The target was a DNA-binding transcriptional regulator of the ArsR family, from Lewinellaceae.

Target sequence: MLPNDQNHPPDPDDRRLNIDSEQLRRAVSLLRALNHDLRRDIIELLKSEGKITVTDIFVSLRIEQSVASQHLAILRKAEIVISERDGKYIFYSLDREKLEKIVDFIANLQN

Starting minibinder sequence: SWEEQIQELITFAAIFGDEEIYDAIERMIEDRVESEDDEEIRELLEELLDAFRDFRRRWARNQ

Structure prediction before any mutation:
């Protein structure tokens, strides 16, 4: 079933609404990226361990390497985790720069 | 923008959230649903609210 069957040509006000719709859809997609047991487990693991390899992740969670890589890609696209190469190992961690910006935003809301 | 700010707040909630943070974010979304006159945007905001409540339910296990 395709909701697009009722297309409308855009006008200037629709273009602004489409921009707002895009940002809202990104927020929904972010929540859907977070709403998975393995992705939650990955986030909790990175919170407790900091920076670890993809091997550490899939061994700890008892899943296949390809499954861990798929979920990490989803989290990386959502900008929740970053990867860093150090020699021949690739490490994953939570995006500290993004977190610091968000903490500043939260502090301003409390004032 | 509000839409960008809510994305950043959701990311924060996933990593450091507690019930107080979850309540604040849910209320922000509810207020935006109530204040939105455009039907298409309101439907998306309601979808966002539903998705946030689902996320909150899953994360609440791990207090």
């Amino acid at each position: 079933m395709l909701p697009n069957d009722q297309n409308h040509p855009p006008d200037p006000d629709d273009r602004r609404l489409n921009i707002d719709s895009e940002q809202l859809r990104r927020a929904v997609s972010l929540l859907r990226a977070l709403n998975h047991d393995l992705r939650r487990d990955i986030i909790e693991l990175l919170k407790s361990e900091g920076k670890i390899t993809v091997t550490d992740i899939f061994v700890s969670l008892r899943i296949e390497q390809s499954v861990a890589s798929q979920h990490l890609a989803i989290l990386r696209k959502a900008e929740i985790v970053i990867s860093e190469r150090d020699g021949k190992y690739i490490f994953y961690s939570l995006d500290r720069e993004k977190l610091e910006k968000i903490v500043d935003f939260i502090a301003n809301l409390q004032n | 923008s509000w839409e960008e700010q809510i994305q950043e707040l959701i990311t924060f909630a996933a990593i450091f959230g507690d019930e107080e943070i979850y309540d604040a974010i849910e209320r922000m979304i509810e207020d935006r649903v109530e204040s939105e006159d455009d039907e298409e945007i309101r439907e998306l905001l309601e979808e966002l609210l539903d998705a946030f409540r689902d996320f909150r339910r899953r994360w609440a296990r791990n207090q």

All structures and effects on binding were predicted computationally, not measured.

The first trial changed binder isoleucine 15 to arginine and isoleucine 41 to glutamate. Ile15 had rested against target Lys47, Leu94 and Leu99, and Ile41 against target Leu17. Predicted binding was sharply reduced from that of the starting design, which remained the running best. The variant could not be placed reliably, possibly because both replacements brought charge to largely nonpolar sites.

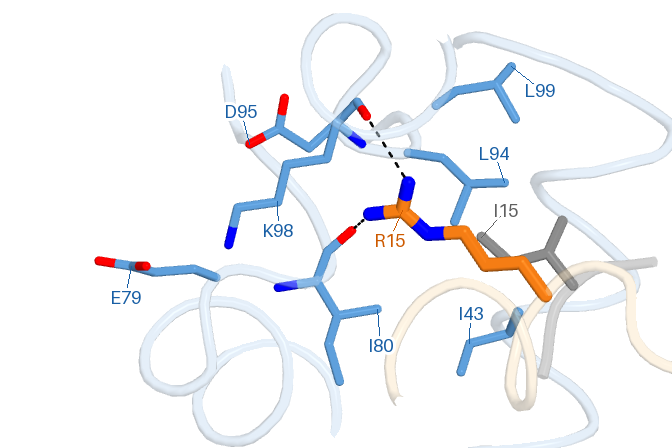
Isoleucine 15 to arginine near target Leu94 and Leu99, with the old side chain gray, the new one orange and target residues blue. Dashes in these pictures mark polar contacts in a single prediction; the text follows the consensus of the predictions, so the two can differ.

Trial 2 changed binder leucine 45 to alanine and leucine 48 to arginine. Leu45 had touched target Leu24, and Leu48 target Ala27 and Val28. The pair was predicted to be very harmful. No dependable complex emerged, perhaps because one replacement removed hydrophobic bulk while the other pushed a charge against a nonpolar surface.

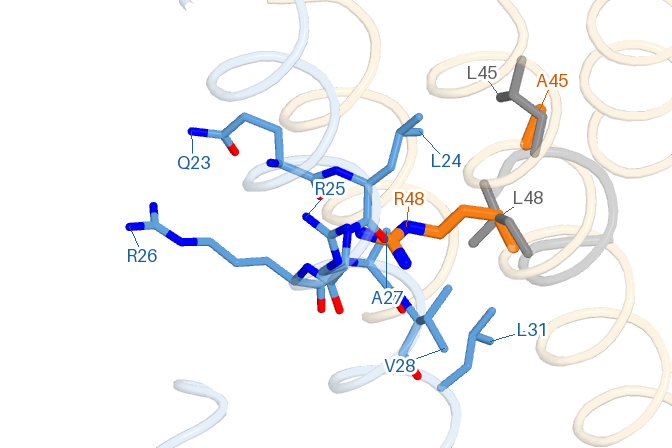
Leucine 45 to alanine and leucine 48 to arginine, overlaid on the earlier pose beside target Leu24, Ala27 and Val28.

Trial 3 combined binder leucine 44 to phenylalanine with alanine 51 to glutamate. Leu44 had lain against target Ser21, Leu24 and Arg25, and Ala51 against target Leu31. The variant scored below the running best. Glu51 formed a salt bridge with target Arg32, but Phe44 lost Ser21, so the rigid ring may have fitted poorly.

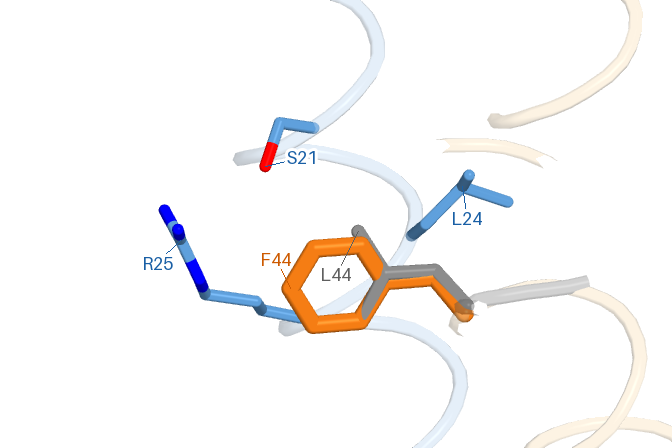
Leucine 44 to phenylalanine, with target Ser21, Leu24 and Arg25.

In trial 4, the binder replacements were phenylalanine 16 to leucine and glutamate 47 to tyrosine. Phe16 had contacted target Leu99, while Glu47 touched target Val28 and paired with Arg32. Predicted binding was reduced. Leu16 made no lasting contact, Tyr47 offered Arg32 a hydrogen bond in place of the salt bridge, and binder Arg58 lost its bridge to target Asp37. Any of these could have contributed.

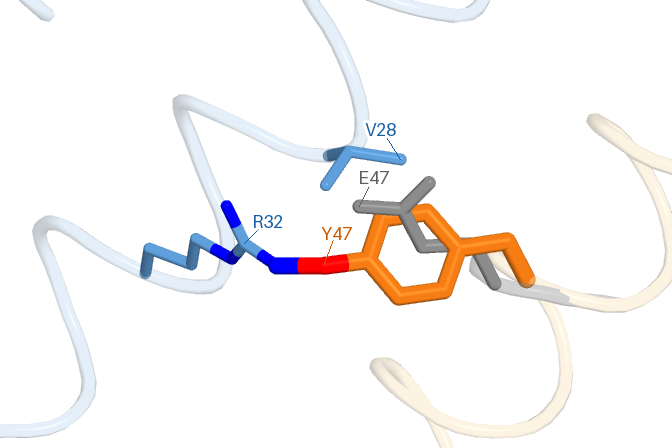
Glutamate 47 to tyrosine, with target Val28 and Arg32.

Trial 5 changed binder glutamine 7 to alanine and isoleucine 10 to leucine. Gln7 had hydrogen-bonded to target Gln23 and touched Arg26 and Ala27, while Ile10 met target Leu30 and Leu31. This was predicted to be harmful. Ala7 only grazed the surface, Leu10 kept just Leu31, and binder Phe55 and Trp59 lost target Leu34, suggesting looser packing.

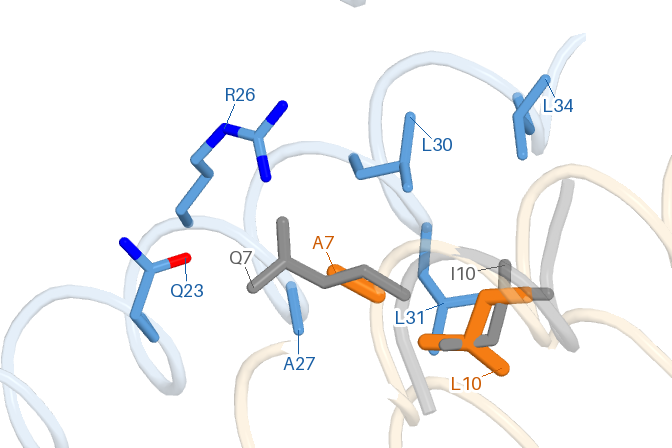
Glutamine 7 to alanine and isoleucine 10 to leucine, with target Gln23, Ala27, Leu30 and Leu31.

Trial 6 paired binder glutamate 4 to aspartate with leucine 45 to alanine. Glu4 had brushed target Gln23, and Leu45 had leaned on target Leu24. The design scored below the running best. Asp4 behaved much as before, whereas Ala45 hardly reached Leu24, making lost hydrophobic contact the likelier cause.

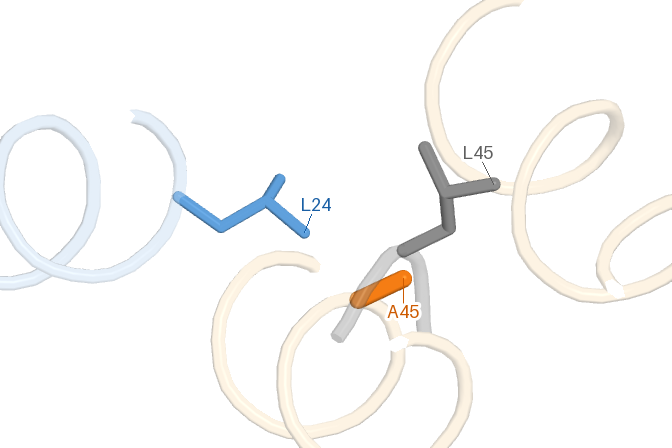
Leucine 45 to alanine, with target Leu24.

Trial 7 reversed binder charges, with glutamate 3 to arginine and glutamate 8 to lysine. Glu3 had touched target Gln23 and Leu24 near the like-charged Asp20, and Glu8 had touched target Ile102. Predicted binding was reduced. Lys8 kept Ile102, but Arg3 formed no salt bridge with Asp20 and lost Leu24. Weaker packing may have outweighed any relief of repulsion.

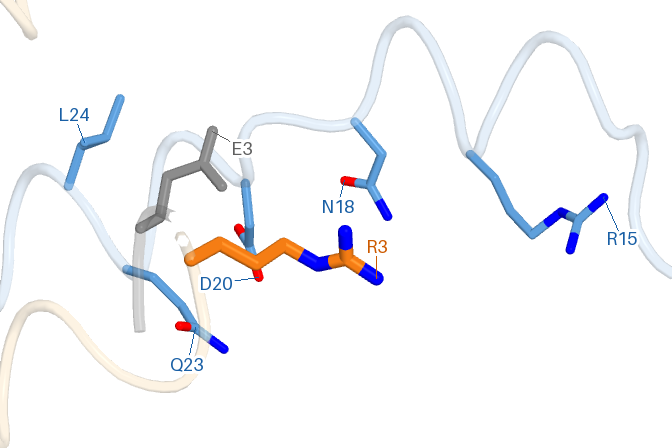
Glutamate 3 to arginine, with target Asp20, Gln23 and Leu24.

Trial 8 changed binder aspartate 38 to leucine and isoleucine 41 to alanine, both at positions touching target Leu17. The variant scored far below the running best and had no trustworthy placement. As in trial 1, Ile41 had been removed, hinting that its bulk mattered, although leucine might also have disturbed the loop preceding the binder's third helix.

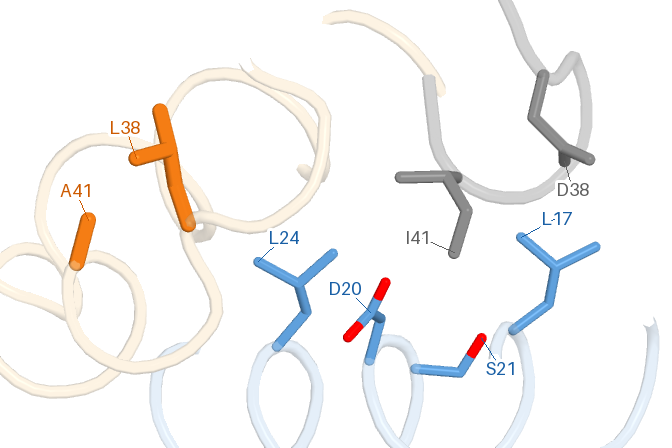
Aspartate 38 to leucine and isoleucine 41 to alanine, overlaid on the earlier pose near target Leu17.

Trial 9 introduced binder phenylalanine 12 to valine and glutamate 47 to aspartate. Phe12 had covered target Ile102, Val103 and Ile106, and Glu47 had bridged to target Arg32. Shortening both was predicted to be harmful. Val12 lost Val103 and Asp47 lost the salt bridge, probably for lack of reach.

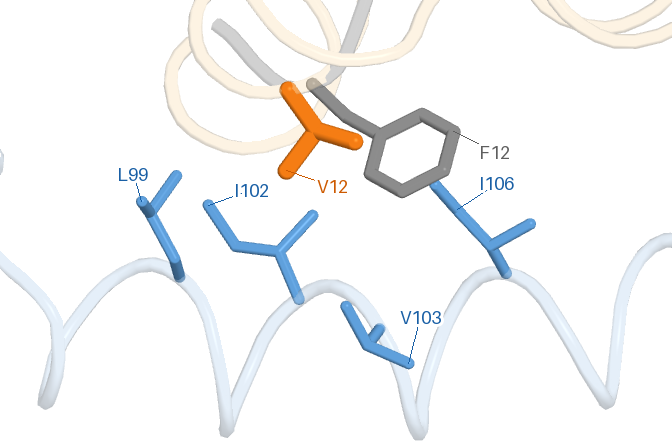
Phenylalanine 12 to valine, with target Ile102, Val103 and Ile106.

Trial 10 changed binder glutamate 3 to threonine and asparagine 62 to histidine. Glu3 had sat by target Asp20, Gln23 and Leu24, while Asn62 had no consistent partner. Predicted binding was essentially unchanged, and neither replacement was kept. Thr3 reached target Ile19 and hydrogen-bonded to Gln23, but binder Gln7 lost a hydrogen bond to that residue, so gains and losses may have cancelled. His62 merely skimmed target Arg40.

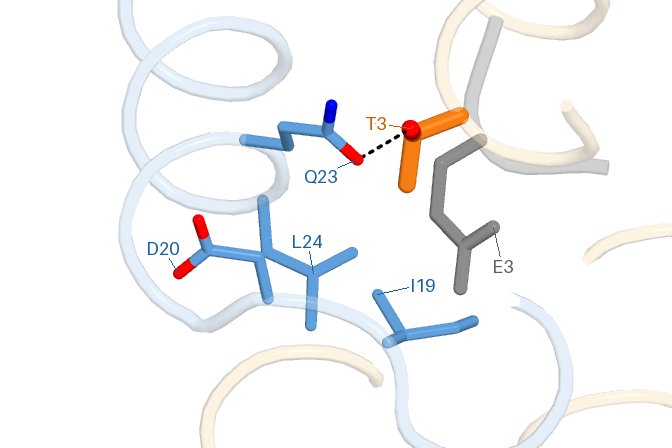
Glutamate 3 to threonine, with target Ile19, Asp20, Gln23 and Leu24.

In trial 11, the binder received glutamate 3 to tyrosine and tryptophan 59 to glutamate. Glu3 had lain near target Asp20, and Trp59 had spanned target Leu34, Arg40 and Ile43. Predicted binding was reduced. Tyr3 hydrogen-bonded to Asp20 and Glu59 bridged to Arg40, but these polar gains apparently could not replace the broad packing of the indole ring.

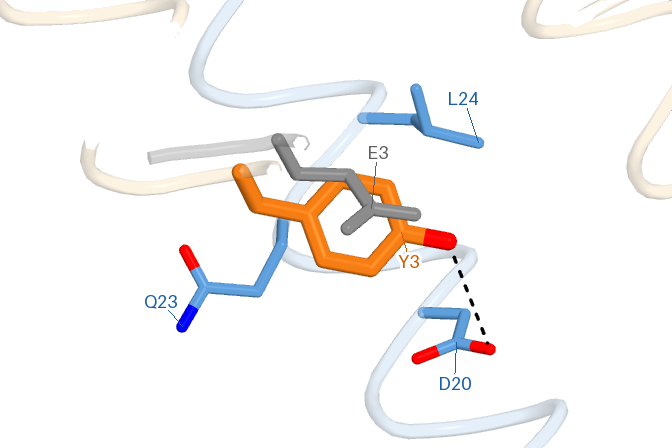
Glutamate 3 to tyrosine, with target Asp20, Gln23 and Leu24.

Trial 12 combined binder alanine 51 to glutamate with aspartate 54 to glutamate. Ala51 had touched target Leu31, and Asp54 had only just reached target Asn35. Predicted binding was greatly improved, and this design became the running best. Glu51 kept Leu31, bridged to Arg32 and hydrogen-bonded to Asn35, while Glu54 settled against Asn35. The longer side chains plausibly suited this polar patch. Because Glu51 also appeared in trial 3, the loss there may have come from Phe44, or Glu51 may have needed Glu54.

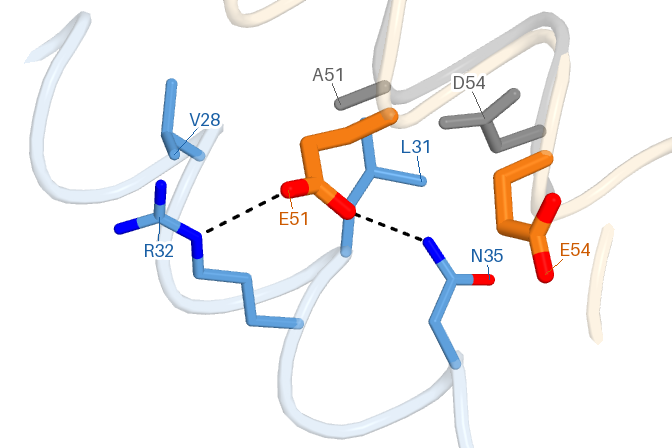
Alanine 51 to glutamate and aspartate 54 to glutamate, with target Leu31, Arg32 and Asn35.

Trial 13 changed binder glutamate 47 to aspartate and arginine 58 to tyrosine. Glu47 had paired with target Arg32, and Arg58 with target Asp37. The variant scored below the running best. Tyr58 still lay along target Asn35, His36 and Asp37, but both salt bridges disappeared, which probably explained the decline.

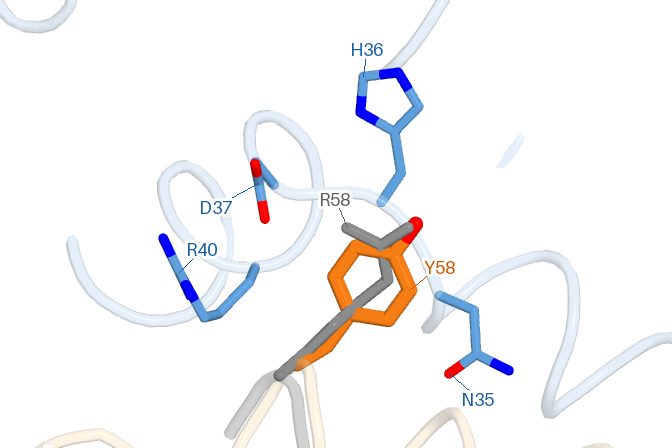
Arginine 58 to tyrosine, with target Asn35, His36, Asp37 and Arg40.

Trial 14 changed binder glutamine 7 to isoleucine and threonine 11 to glutamine. Gln7 had hydrogen-bonded to target Gln23, and Thr11 had touched target Ile102. The pair was predicted to be helpful and was carried into a new running best. Ile7 gave up the hydrogen bonds but nestled against target Arg26, Ala27 and Leu30. Gln11 reached target Leu30, Ile80 and Lys98 and hydrogen-bonded to the Ala78 backbone. Fuller coverage around Leu30, which alanine at position 7 had not offered, may have helped.

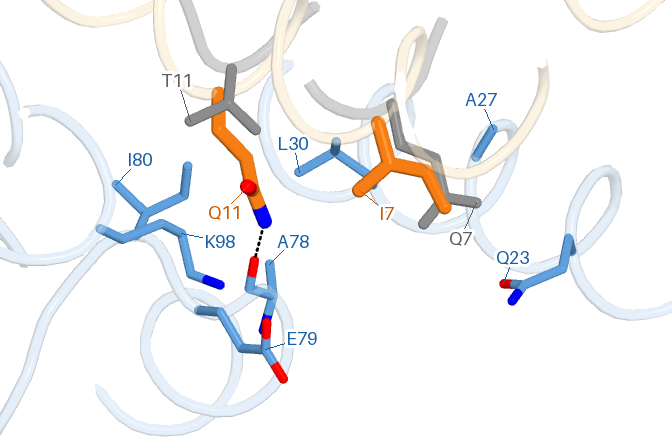
Glutamine 7 to isoleucine and threonine 11 to glutamine, with target Ala27, Leu30, Ala78 and Ile80.

Trial 15 changed binder isoleucine 15 to valine and leucine 45 to valine. Ile15 had contacted target Lys47, Leu94 and Leu99, and Leu45 target Leu24. The replacements were predicted to be harmless but were not retained. Val15 kept both leucines and a backbone hydrogen bond with Lys47, and Val45 still met Leu24, suggesting that valine was bulky enough at both sites.

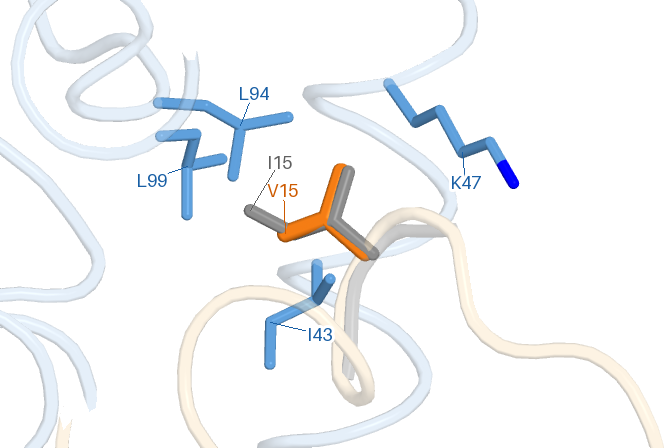
Isoleucine 15 to valine, with target Lys47, Leu94 and Leu99.

Trial 16 paired binder glutamate 3 to alanine with isoleucine 15 to valine. Glu3 had touched target Asp20, Gln23 and Leu24, and Ile15 target Lys47, Leu94 and Leu99. The design scored about level with the running best, which stayed in place. Val15 preserved its contacts and Ala3 kept Gln23 and Leu24, implying that the like charge near Asp20 had cost little.

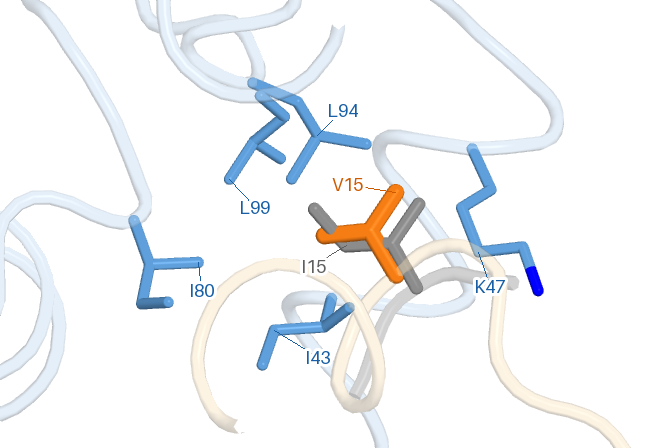
Isoleucine 15 to valine, with target Ile43, Lys47, Leu94 and Leu99.

The best design overall came from trial 14 and carried binder Ile7, Gln11, Glu51 and Glu54. Its predicted binding was greatly improved over the start, and its interface was modelled with confidence.

Final sequence: SWEEQIIELIQFAAIFGDEEIYDAIERMIEDRVESEDDEEIRELLEELLDEFREFRRRWARNQ

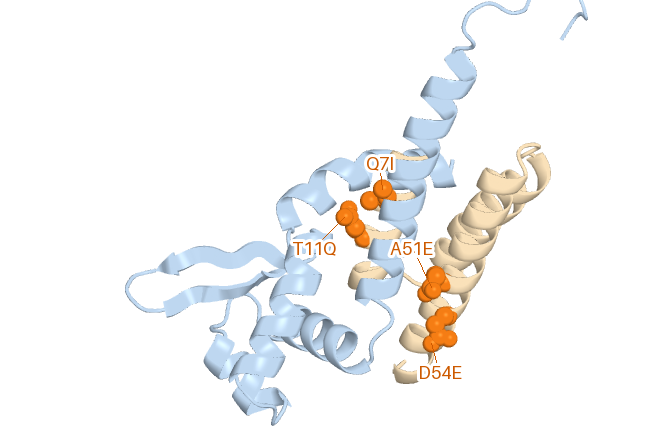
The final complex, with the target pale blue, the binder pale orange and side chains that differ from the start as orange spheres.

Overall, the predictions favored hydrophobic coverage from the binder's first and third helices, although paired replacements left individual contributions uncertain. In the first helix, this meant binder Ile7 and Ile10 near target Leu30, and Phe12, Phe16 and isoleucine or valine at position 15 around target Leu99. In the third, it meant binder Ile41, Leu44, leucine or valine at position 45, and Leu48 along target Leu17 to Leu31, with Trp59 over target Leu34 and Ile43.

The predictions also favored long polar side chains alongside this core: binder Gln11 toward the target Ala78 backbone, Glu47, Glu51 and Glu54 around target Arg32 and Asn35, and Arg58 opposite target Asp37. Binder position 3 tolerated threonine or alanine. They disfavored designs with charge at binder positions 15, 41, 48 or 59, alanine at 7, 41 or 45, smaller side chains at 12 or 16, or replacements that broke the salt bridges at 47 and 58.